# Fitting a minibinder to a Bacillota DNA-packaging protein

How do you grip a surface that is partly oily and partly charged? This site on a DNA-packaging protein from Bacillota posed that problem. Its helices displayed alanines and leucines among acidic side chains, so a partner had to cover nonpolar surface without stranding charges away from water.

The target sequence: MMLELVRKALRVDGPDHDEEIQGLIAAARADLALSGVALEKAQSDDDPLIERAIITYCRAEFDYADQATDKLRQSYEMLKRHLTLSEEYRGGSS

The starting binder, 87 residues long: DEKERKKRRKRMKKVLKLLEKILKKAKKLAKELGEDTKSIEKFNRKVEEIFSKFDEDGGNEDETYEEVYKLLVKLLKLLIRLEKKKQ

Predicted complex (target, then binder):
């Protein structure tokens, strides 16, 4: 489940941040879709690249003071660009 | 904690901007399809209401976050329905 994957990636124990983490997951899916990723792919729970994109987005946004934040943002942007250019992942209008 | 509140406010502002982008795209699609825009206008007023609450009461952020994320899911579903109709 996406929540559990993101919790693990953020090194957060227990449910204290779950509502915020679920919101960041939704924000990542929205950003992917608005950028040109197919809506069905952006909502996927079993696609490894979508999982990676969501995790990277959440890491960049959840721990704003992390020294790796800029690299995480760059990694997310690169992966998002790859997805929007890929025939498998891009929406029909591009 | 003050640092956590600042982080959450920054995240919320980004999510609110995403909501605005979704509304713009949904309105454009609805016009292209000849669809009624009443529900989109209703969501736009709700986003404006949330912005007002966000500025007005800095102490009630948990309710604002929940409202925003629920609205985000609803607007994504609306966008999906409009995209399917265009195809």
């Amino acid at each position: 489940m996406m929540l559990e994957l993101v919790r693990k990636a953020l090194r957060v124990d227990g449910p204290d941040h779950d509502e915020e983490i679920q919101g960041l997951i939704a924000a990542a899916r929205a950003d992917l879709a608005l950028s040109g990723v197919a809506l069905e792919k952006a909502q996927s729970d079993d696609d490894p690249l979508i999982e990676r994109a969501i995790i990277t987005y959440c890491r960049a946004e959840f721990d704003y003071a992390d020294q790796a934040t800029d690299k995480l943002r760059q990694s997310y942007e690169m992966l998002k660009r790859h997805l929007t250019l890929s025939e498998e992942y891009r929406g029909g209008s591009s | 904690d003050e640092k956590e509140r600042k982080k959450r406010r920054k995240r919320m502002k980004k999510v609110l901007k995403l909501l605005e982008k979704i509304l713009k795209k949904a309105k454009k699609l609805a016009k292209e399809l000849g669809e009624d825009t009443k529900s989109i206008e209703k969501f736009n007023r709700k986003v404006e209401e949330i912005f007002s609450k966000f500025d007005e009461d800095g102490g009630n952020e948990d309710e604002t976050y929940e409202e925003v994320y629920k609205l985000l899911v609803k607007l994504l579903k609306l966008l999906i329905r409009l995209e399917k109709k265009k195809q």

All structures and effects described here came from computation, not experiment.

The binder presented its first and third helices. Along helix 1, Arg8, Arg11 and Lys14 formed salt bridges with the target's Glu20 and Glu61, while Leu18, Lys21 and Ile22 lay against the stretch from target Ala27 to Leu34. Helix 3 ran from the target's Gly23 toward its Leu39. Each candidate carried substitutions in the binder and was compared with the working design, the best up to that point.

## Around the target's Ala30 and Leu39

In the Lys25Arg/Leu76Phe variant, the binder's predicted hold on the target was stronger. Leu76 had rested on the target's Ala30, whereas phenylalanine also reached Arg29, Ala33 and Leu39. Arg25, like the lysine, only grazed the target. Alanines leave room for a broad ring, so added nonpolar contact was a plausible explanation, although the substitutions were not separated. This became the working design.

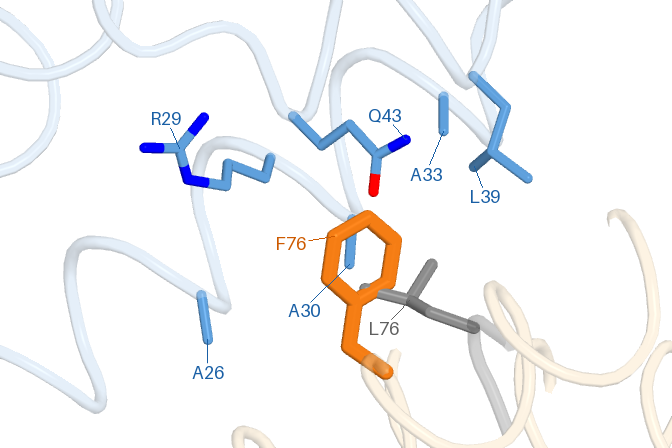
Leu76Phe near target Arg29, Ala30, Ala33 and Leu39, with the old side chain gray, the new one orange and target residues blue. Dashes in these pictures mark polar contacts in a single prediction; the text counts only contacts that most of the models share.

The likely effect of Leu18Gln/Lys70Ile/Phe76Gln was much weaker predicted binding. No reliable bound arrangement emerged. Binder Leu18 had covered the target's Ala27 and Asp31, and Phe76 the patch around target Ala30, while Lys70 had no lasting contact. Polar amides probably made poor replacements for two hydrophobic side chains.

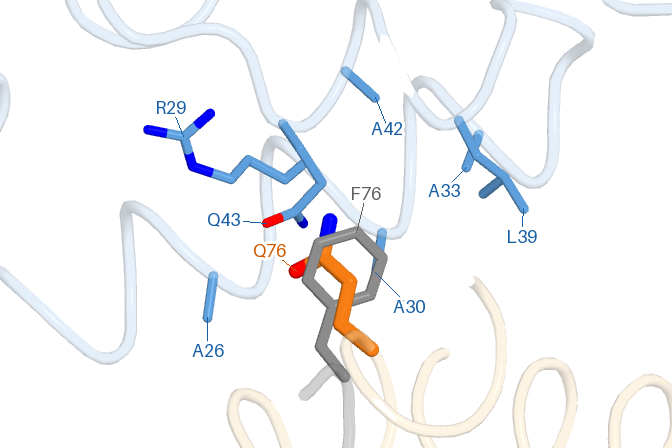
Phe76Gln beside target Arg29, Ala30, Ala33 and Leu39.

## The target's Glu61 and its neighboring loop

With Arg11Ala/Asp62Asn/Leu72Phe, the binder was predicted to bind far more loosely. Arg11 had lain against the target's Glu61 and hydrogen-bonded to its backbone; alanine lost both interactions and met target Tyr64 instead. Binder position 62 stayed out of contact, and Phe72 touched the same target alanines, 26 and 27, as the leucine had. The missing arginine seemed the likeliest cause.

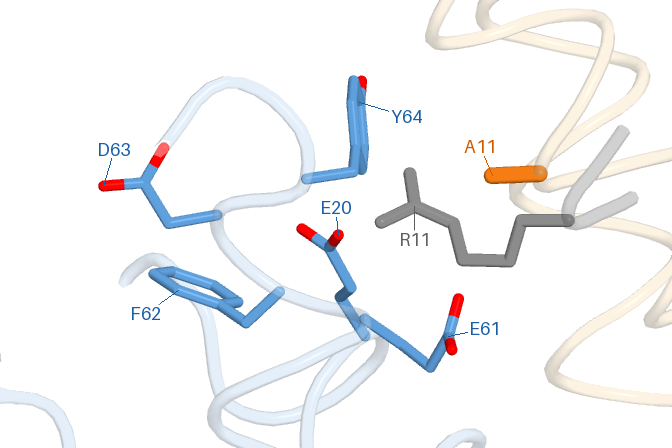
Arg11Ala near target Glu20, Glu61, Phe62 and Tyr64.

In the Lys7Leu/Arg11Val/Phe76Gln variant, the modelled hold was far weaker. The binder found no dependable placement. Lys7 had no steady partner in the working design, but valine could not supply Arg11's hydrogen bond, and glutamine replaced the ring over the target's Ala30. Either loss might have mattered.

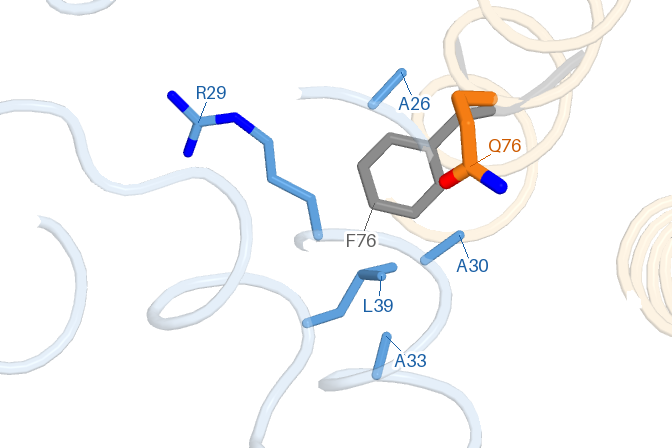
Phe76Gln, laid onto the earlier design's pose, near target Ala30, Ala33 and Leu39.

The expected effect of Arg11Ala/Val73Asn/Ile80Ala was a large drop in binding. Again the complex was uncertain. Besides removing the arginine, this candidate shortened Ile80, which had touched the target's Leu39 and Gln43, and put a polar group where Val73 had skimmed target Ala26. Both ends of the interface may have suffered together.

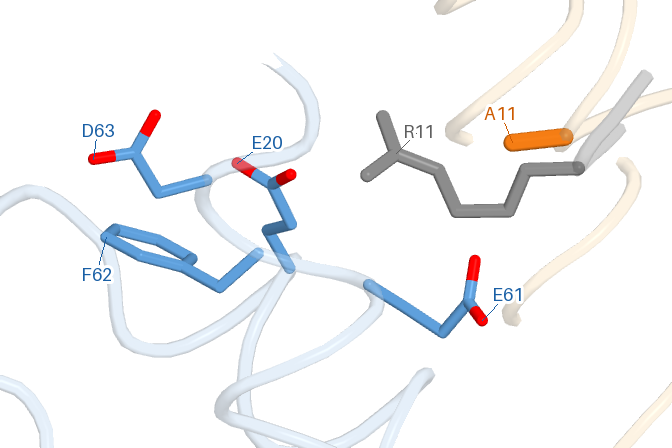
Arg11Ala beside target Glu20, Glu61, Phe62 and Asp63.

## The target helix from Ala26 to Leu34

For Ile22Lys/Lys70Ile, the prediction was much looser binding. No convincing complex formed in the model. Binder Ile22 had only brushed the target's Ala30 and Leu34, and Lys70 had no regular partner, so lost contacts explained little. A charge beside that nonpolar surface may have been costly, but Lys70Ile could not be excluded.

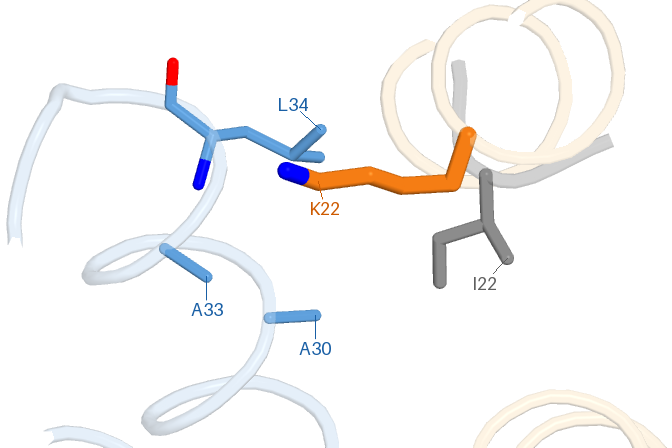
Ile22Lys, laid onto the earlier design's pose, near target Ala30, Ala33 and Leu34.

In the Arg8Met/Phe76Tyr/Glu83Asp variant, the predicted hold was essentially unchanged. Tyrosine kept the target's Arg29 and Ala30 but lost Ala33 and Leu39. Met8 gained a contact with target Tyr64, and Asp83 stayed against target Leu39. A second kind of aromatic ring thus appeared tolerable at position 76, though gains and losses may have cancelled. The working design was retained.

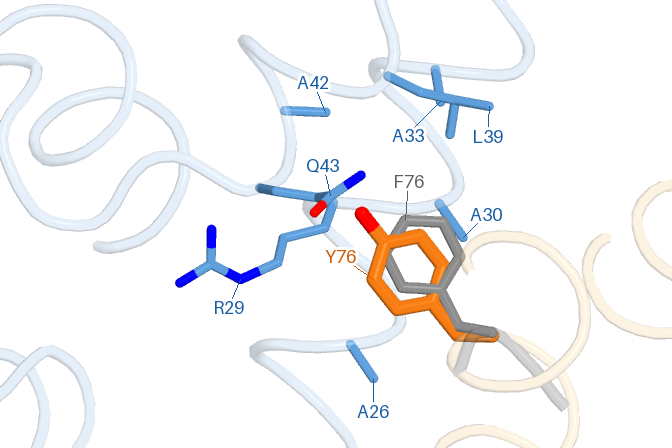
Phe76Tyr among target Arg29, Ala30, Ala33 and Leu39.

The computed effect of Leu18Phe/Leu72Ile/Val73Thr was that binding got much weaker. The binder could not be placed with confidence. Its two leucines had flanked the target's Ala27, with Val73 lightly touching target Ala26. Perhaps the ring crowded position 18, or the beta-branched isoleucine fitted helix 3 poorly. Keeping both positions hydrophobic was not enough in this combination.

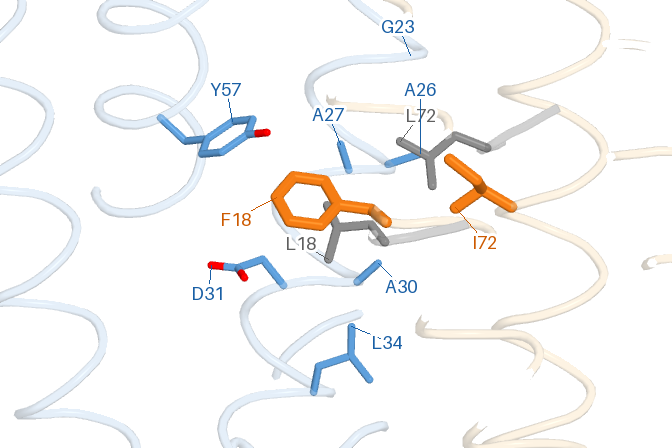
Leu18Phe and Leu72Ile around target Ala26, Ala27, Ala30 and Asp31.

With Lys7Tyr/Arg8His/Arg25Asp, the binder was expected to bind far more loosely. No clear docking emerged, although Lys7 and Arg8 had lacked steady contacts and Arg25 had merely grazed the target's Ala33 and Leu34. Exchanging three positive side chains, one for an acid, may have reduced attraction to this acidic target.

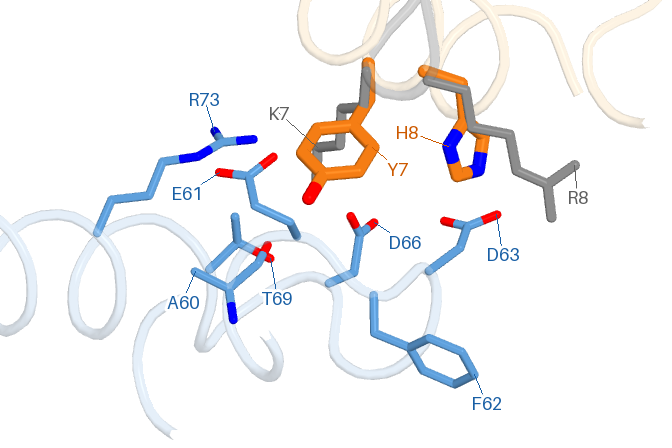
Lys7Tyr and Arg8His, laid onto the earlier design's pose, near target Glu61, Phe62, Asp63 and Asp66.

In the Lys21Arg/Ile22Val/Glu83Gln variant, the modelled hold was weaker. Arg21 stayed against the target's Leu34 and added a salt bridge to its Asp31. Val22 kept the isoleucine's faint contacts, and Gln83 still touched target Leu39. These contacts did not explain the decline, and a new salt bridge was evidently no guarantee of improvement.

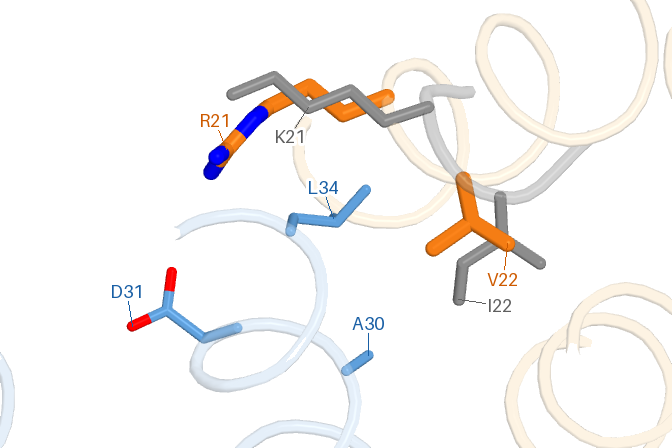
Lys21Arg and Ile22Val beside target Ala30, Asp31 and Leu34.

The predicted effect of Arg11Gln/Lys21Ala/Arg25Ala was weaker binding. Glutamine preserved the contact and backbone hydrogen bond with the target's Glu61, while both alanines only skimmed target Leu34, against which Lys21 had rested. Lost positive charge and thinner coverage of that leucine were both possible causes.

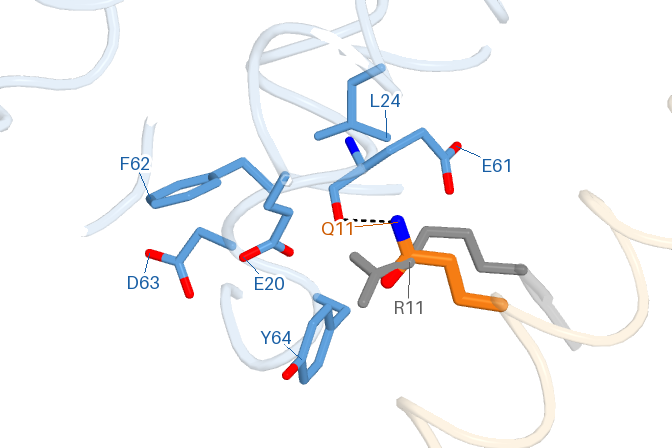
Arg11Gln near target Glu20, Glu61 and Phe62.

## The target's Tyr64, Glu19 and Glu20

With Lys7Asn/Arg8Glu, the binder was predicted to bind about as tightly as the working design, which stayed in place. Neither original residue had a steady contact. Asn7 reached the target's Tyr64, and Glu8 found no partner. Tolerance of this charge reversal argued against net charge alone explaining the earlier declines.

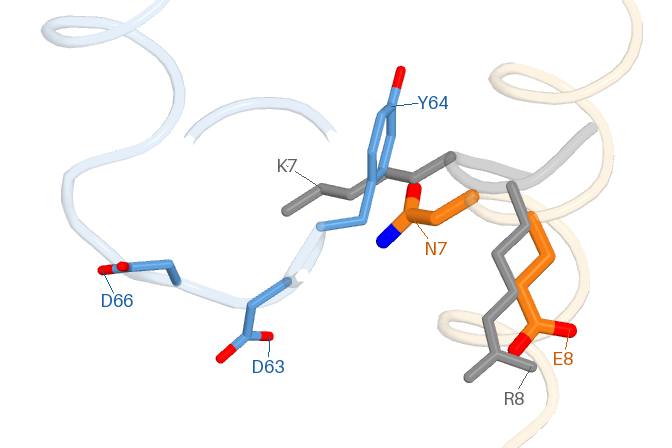
Lys7Asn and Arg8Glu near target Asp63, Tyr64 and Asp66.

In the Lys7Arg/Tyr65Phe/Leu72Phe variant, the computed hold was far stronger. Binder positions 7 and 65 had been out of steady contact; now Arg7 lay against the target's Tyr64, and Phe65 against its Glu19 and Glu20. Phe72 covered target Ala30 as well as Ala26 and Ala27.

Elsewhere, binder Arg8, Arg11 and Val15 gained contacts with target Glu20, Phe62 and Ala27 respectively, while Tyr69 left target Gly23 and Ile80 left target Gln43. The binder seemed to have settled differently. Leu72Phe had also appeared in a much poorer candidate lacking Arg11, so the credit belonged to the combination, which became the working design.

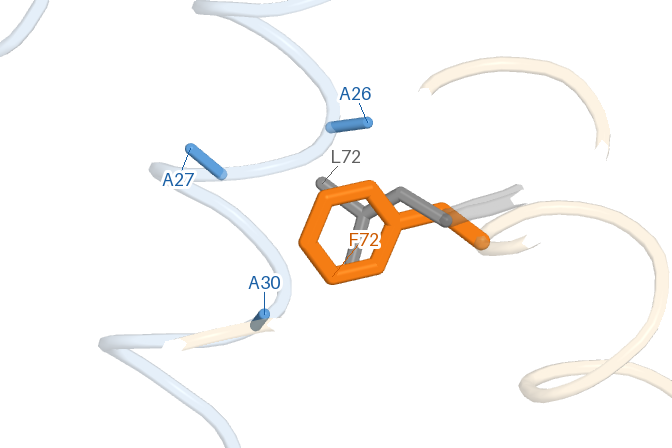
Leu72Phe over target Ala26, Ala27 and Ala30, with the old binder laid onto the new pose.

The expected effect of Phe51Ile/Glu66Pro was much weaker binding. Proline removed a negative charge near the target's Glu19 and only brushed that residue. However, binder Arg8 lost its salt bridge to target Glu20, and Val15 left target Ala27. Proline may have distorted helix 3, or shrinking Phe51, in helix 2 away from the target, may have unsettled the fold.

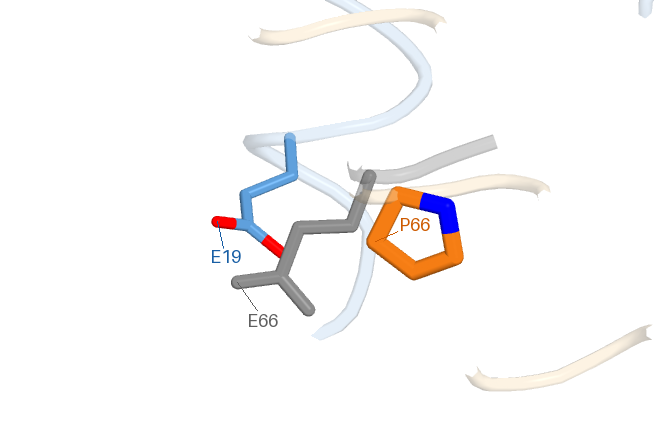
Glu66Pro beside target Glu19, with the old binder laid onto the new pose.

## The span from target Glu19 to Gln43

For Arg25Trp/Asp62Lys/Phe76Arg, the models indicated far looser binding. Arg76 hydrogen-bonded to the target's Gln43 but gave up the ring's contacts with target Arg29, Ala30 and Leu39. Trp25 lay on target Ala33 and Leu34, without the arginine's hydrogen bond to the Ala33 backbone. Lys62 removed a like-charge pairing with target Glu19, yet Arg8 lost its salt bridge. Uncovering the nonpolar patch probably contributed.

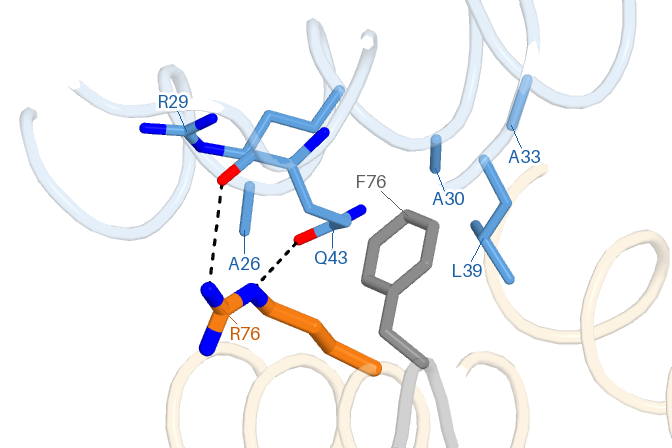
Phe76Arg among target Arg29, Ala30, Leu39 and Gln43.

In the Met12Leu/Asp62Asn/Thr64Ile variant, the predicted hold was stronger. Asparagine kept the aspartate's contact with the target's Glu19 without its negative charge, plausibly easing repulsion. Binder Glu66 also came to rest on Glu19, and Phe76 regained target Ala33. Leu12 and Ile64 made no steady target contact, though they may have helped through the fold. All three substitutions entered the working design.

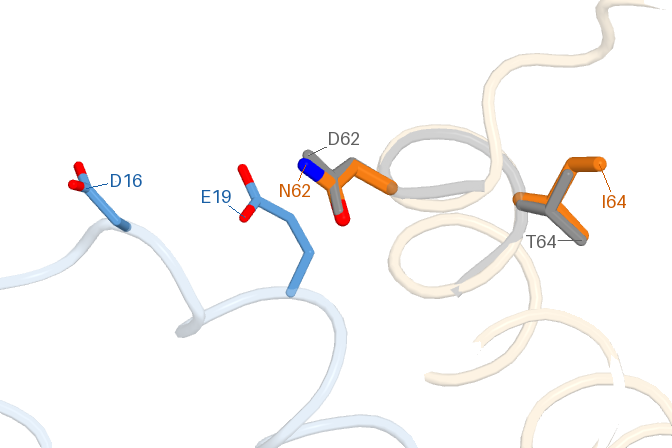
Asp62Asn and Thr64Ile near target Asp16 and Glu19.

The modelled effect of Tyr69Ser/Arg81Phe was that binding got neither stronger nor weaker. Serine kept the tyrosine's contact with the target's Gln22 and added a hydrogen bond to the backbone of target Gly23, while Glu66 slipped off target Glu19. Binder position 81 remained unengaged. A ring appeared dispensable at position 69, but the pair was not carried forward.

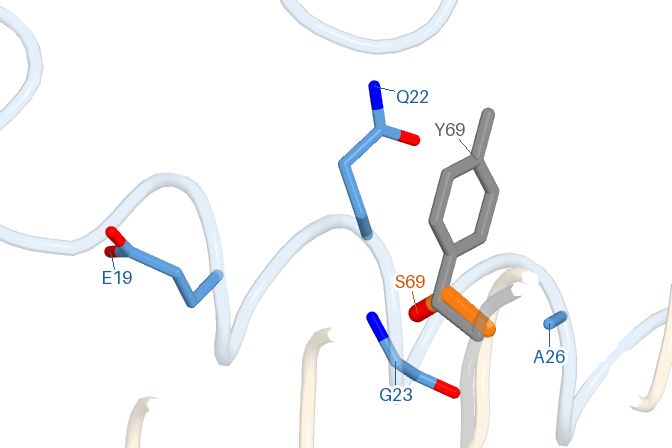
Tyr69Ser beside target Glu19, Gln22, Gly23 and Ala26.

With Ile22Val/Phe76Val, the binder was predicted to bind much more loosely. Val76 reached only the target's Gln43, leaving Arg29, Ala30, Ala33 and Leu39. Val22 kept target Leu34 but also withdrew from Ala30. Arg25 gained contacts with that leucine, apparently too little to compensate. Both valines were hydrophobic, so insufficient reach was the natural inference.

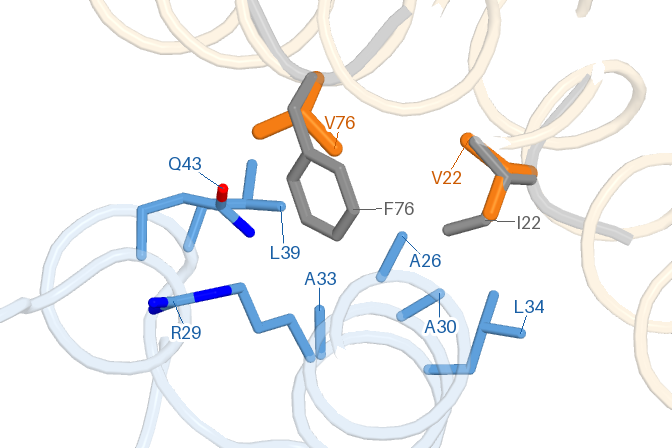
Phe76Val and Ile22Val around target Ala30, Ala33, Leu34, Leu39 and Gln43.

## The whole interface

The best design overall carried Lys7Arg/Met12Leu/Lys25Arg/Asp62Asn/Thr64Ile/Tyr65Phe/Leu72Phe/Leu76Phe. It was predicted to bind far better than the starting design, with a confidently modelled interface.

Its sequence: DEKERKRRRKRLKKVLKLLEKILKRAKKLAKELGEDTKSIEKFNRKVEEIFSKFDEDGGNENEIFEEVYKLFVKLFKLLIRLEKKKQ

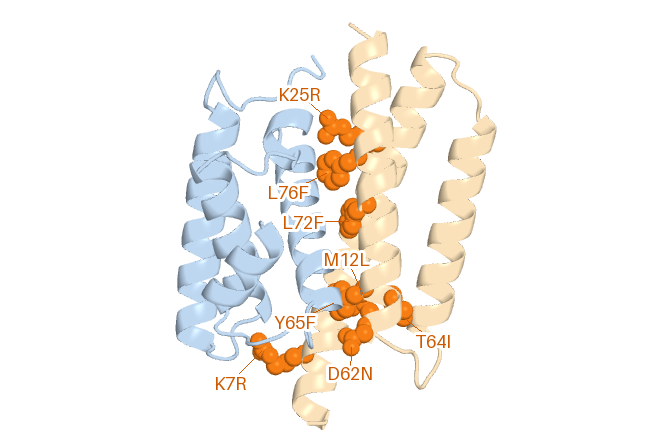
The final complex, with the target pale blue, the binder pale orange and side chains that differ from the start as orange spheres.

What, then, did this target want? Because substitutions came in groups, the lesson for each position remained an inference. The predictions favored broad nonpolar cover over the target's alanine-rich helix: phenylalanines at binder positions 72 and 76, with Leu18 and Ile22 alongside and Ile80 against target Leu39.

Toward the acidic end, they favored binder Arg11 and Lys14 pairing with target Glu20 and Glu61, Phe65 lying along the target's Glu19 and Glu20, and neutral Asn62 beside Glu19. Long side chains at binder positions 21 and 25 suited the edge at target Ala33 and Leu34. Positions 7, 8 and 69 appeared more forgiving.

The predictions argued against small or strongly polar residues at binder position 76, replacing Arg11, shortening or charging Ile22, and proline within helix 3. They gave no support to trading nonpolar coverage for an extra hydrogen bond or salt bridge.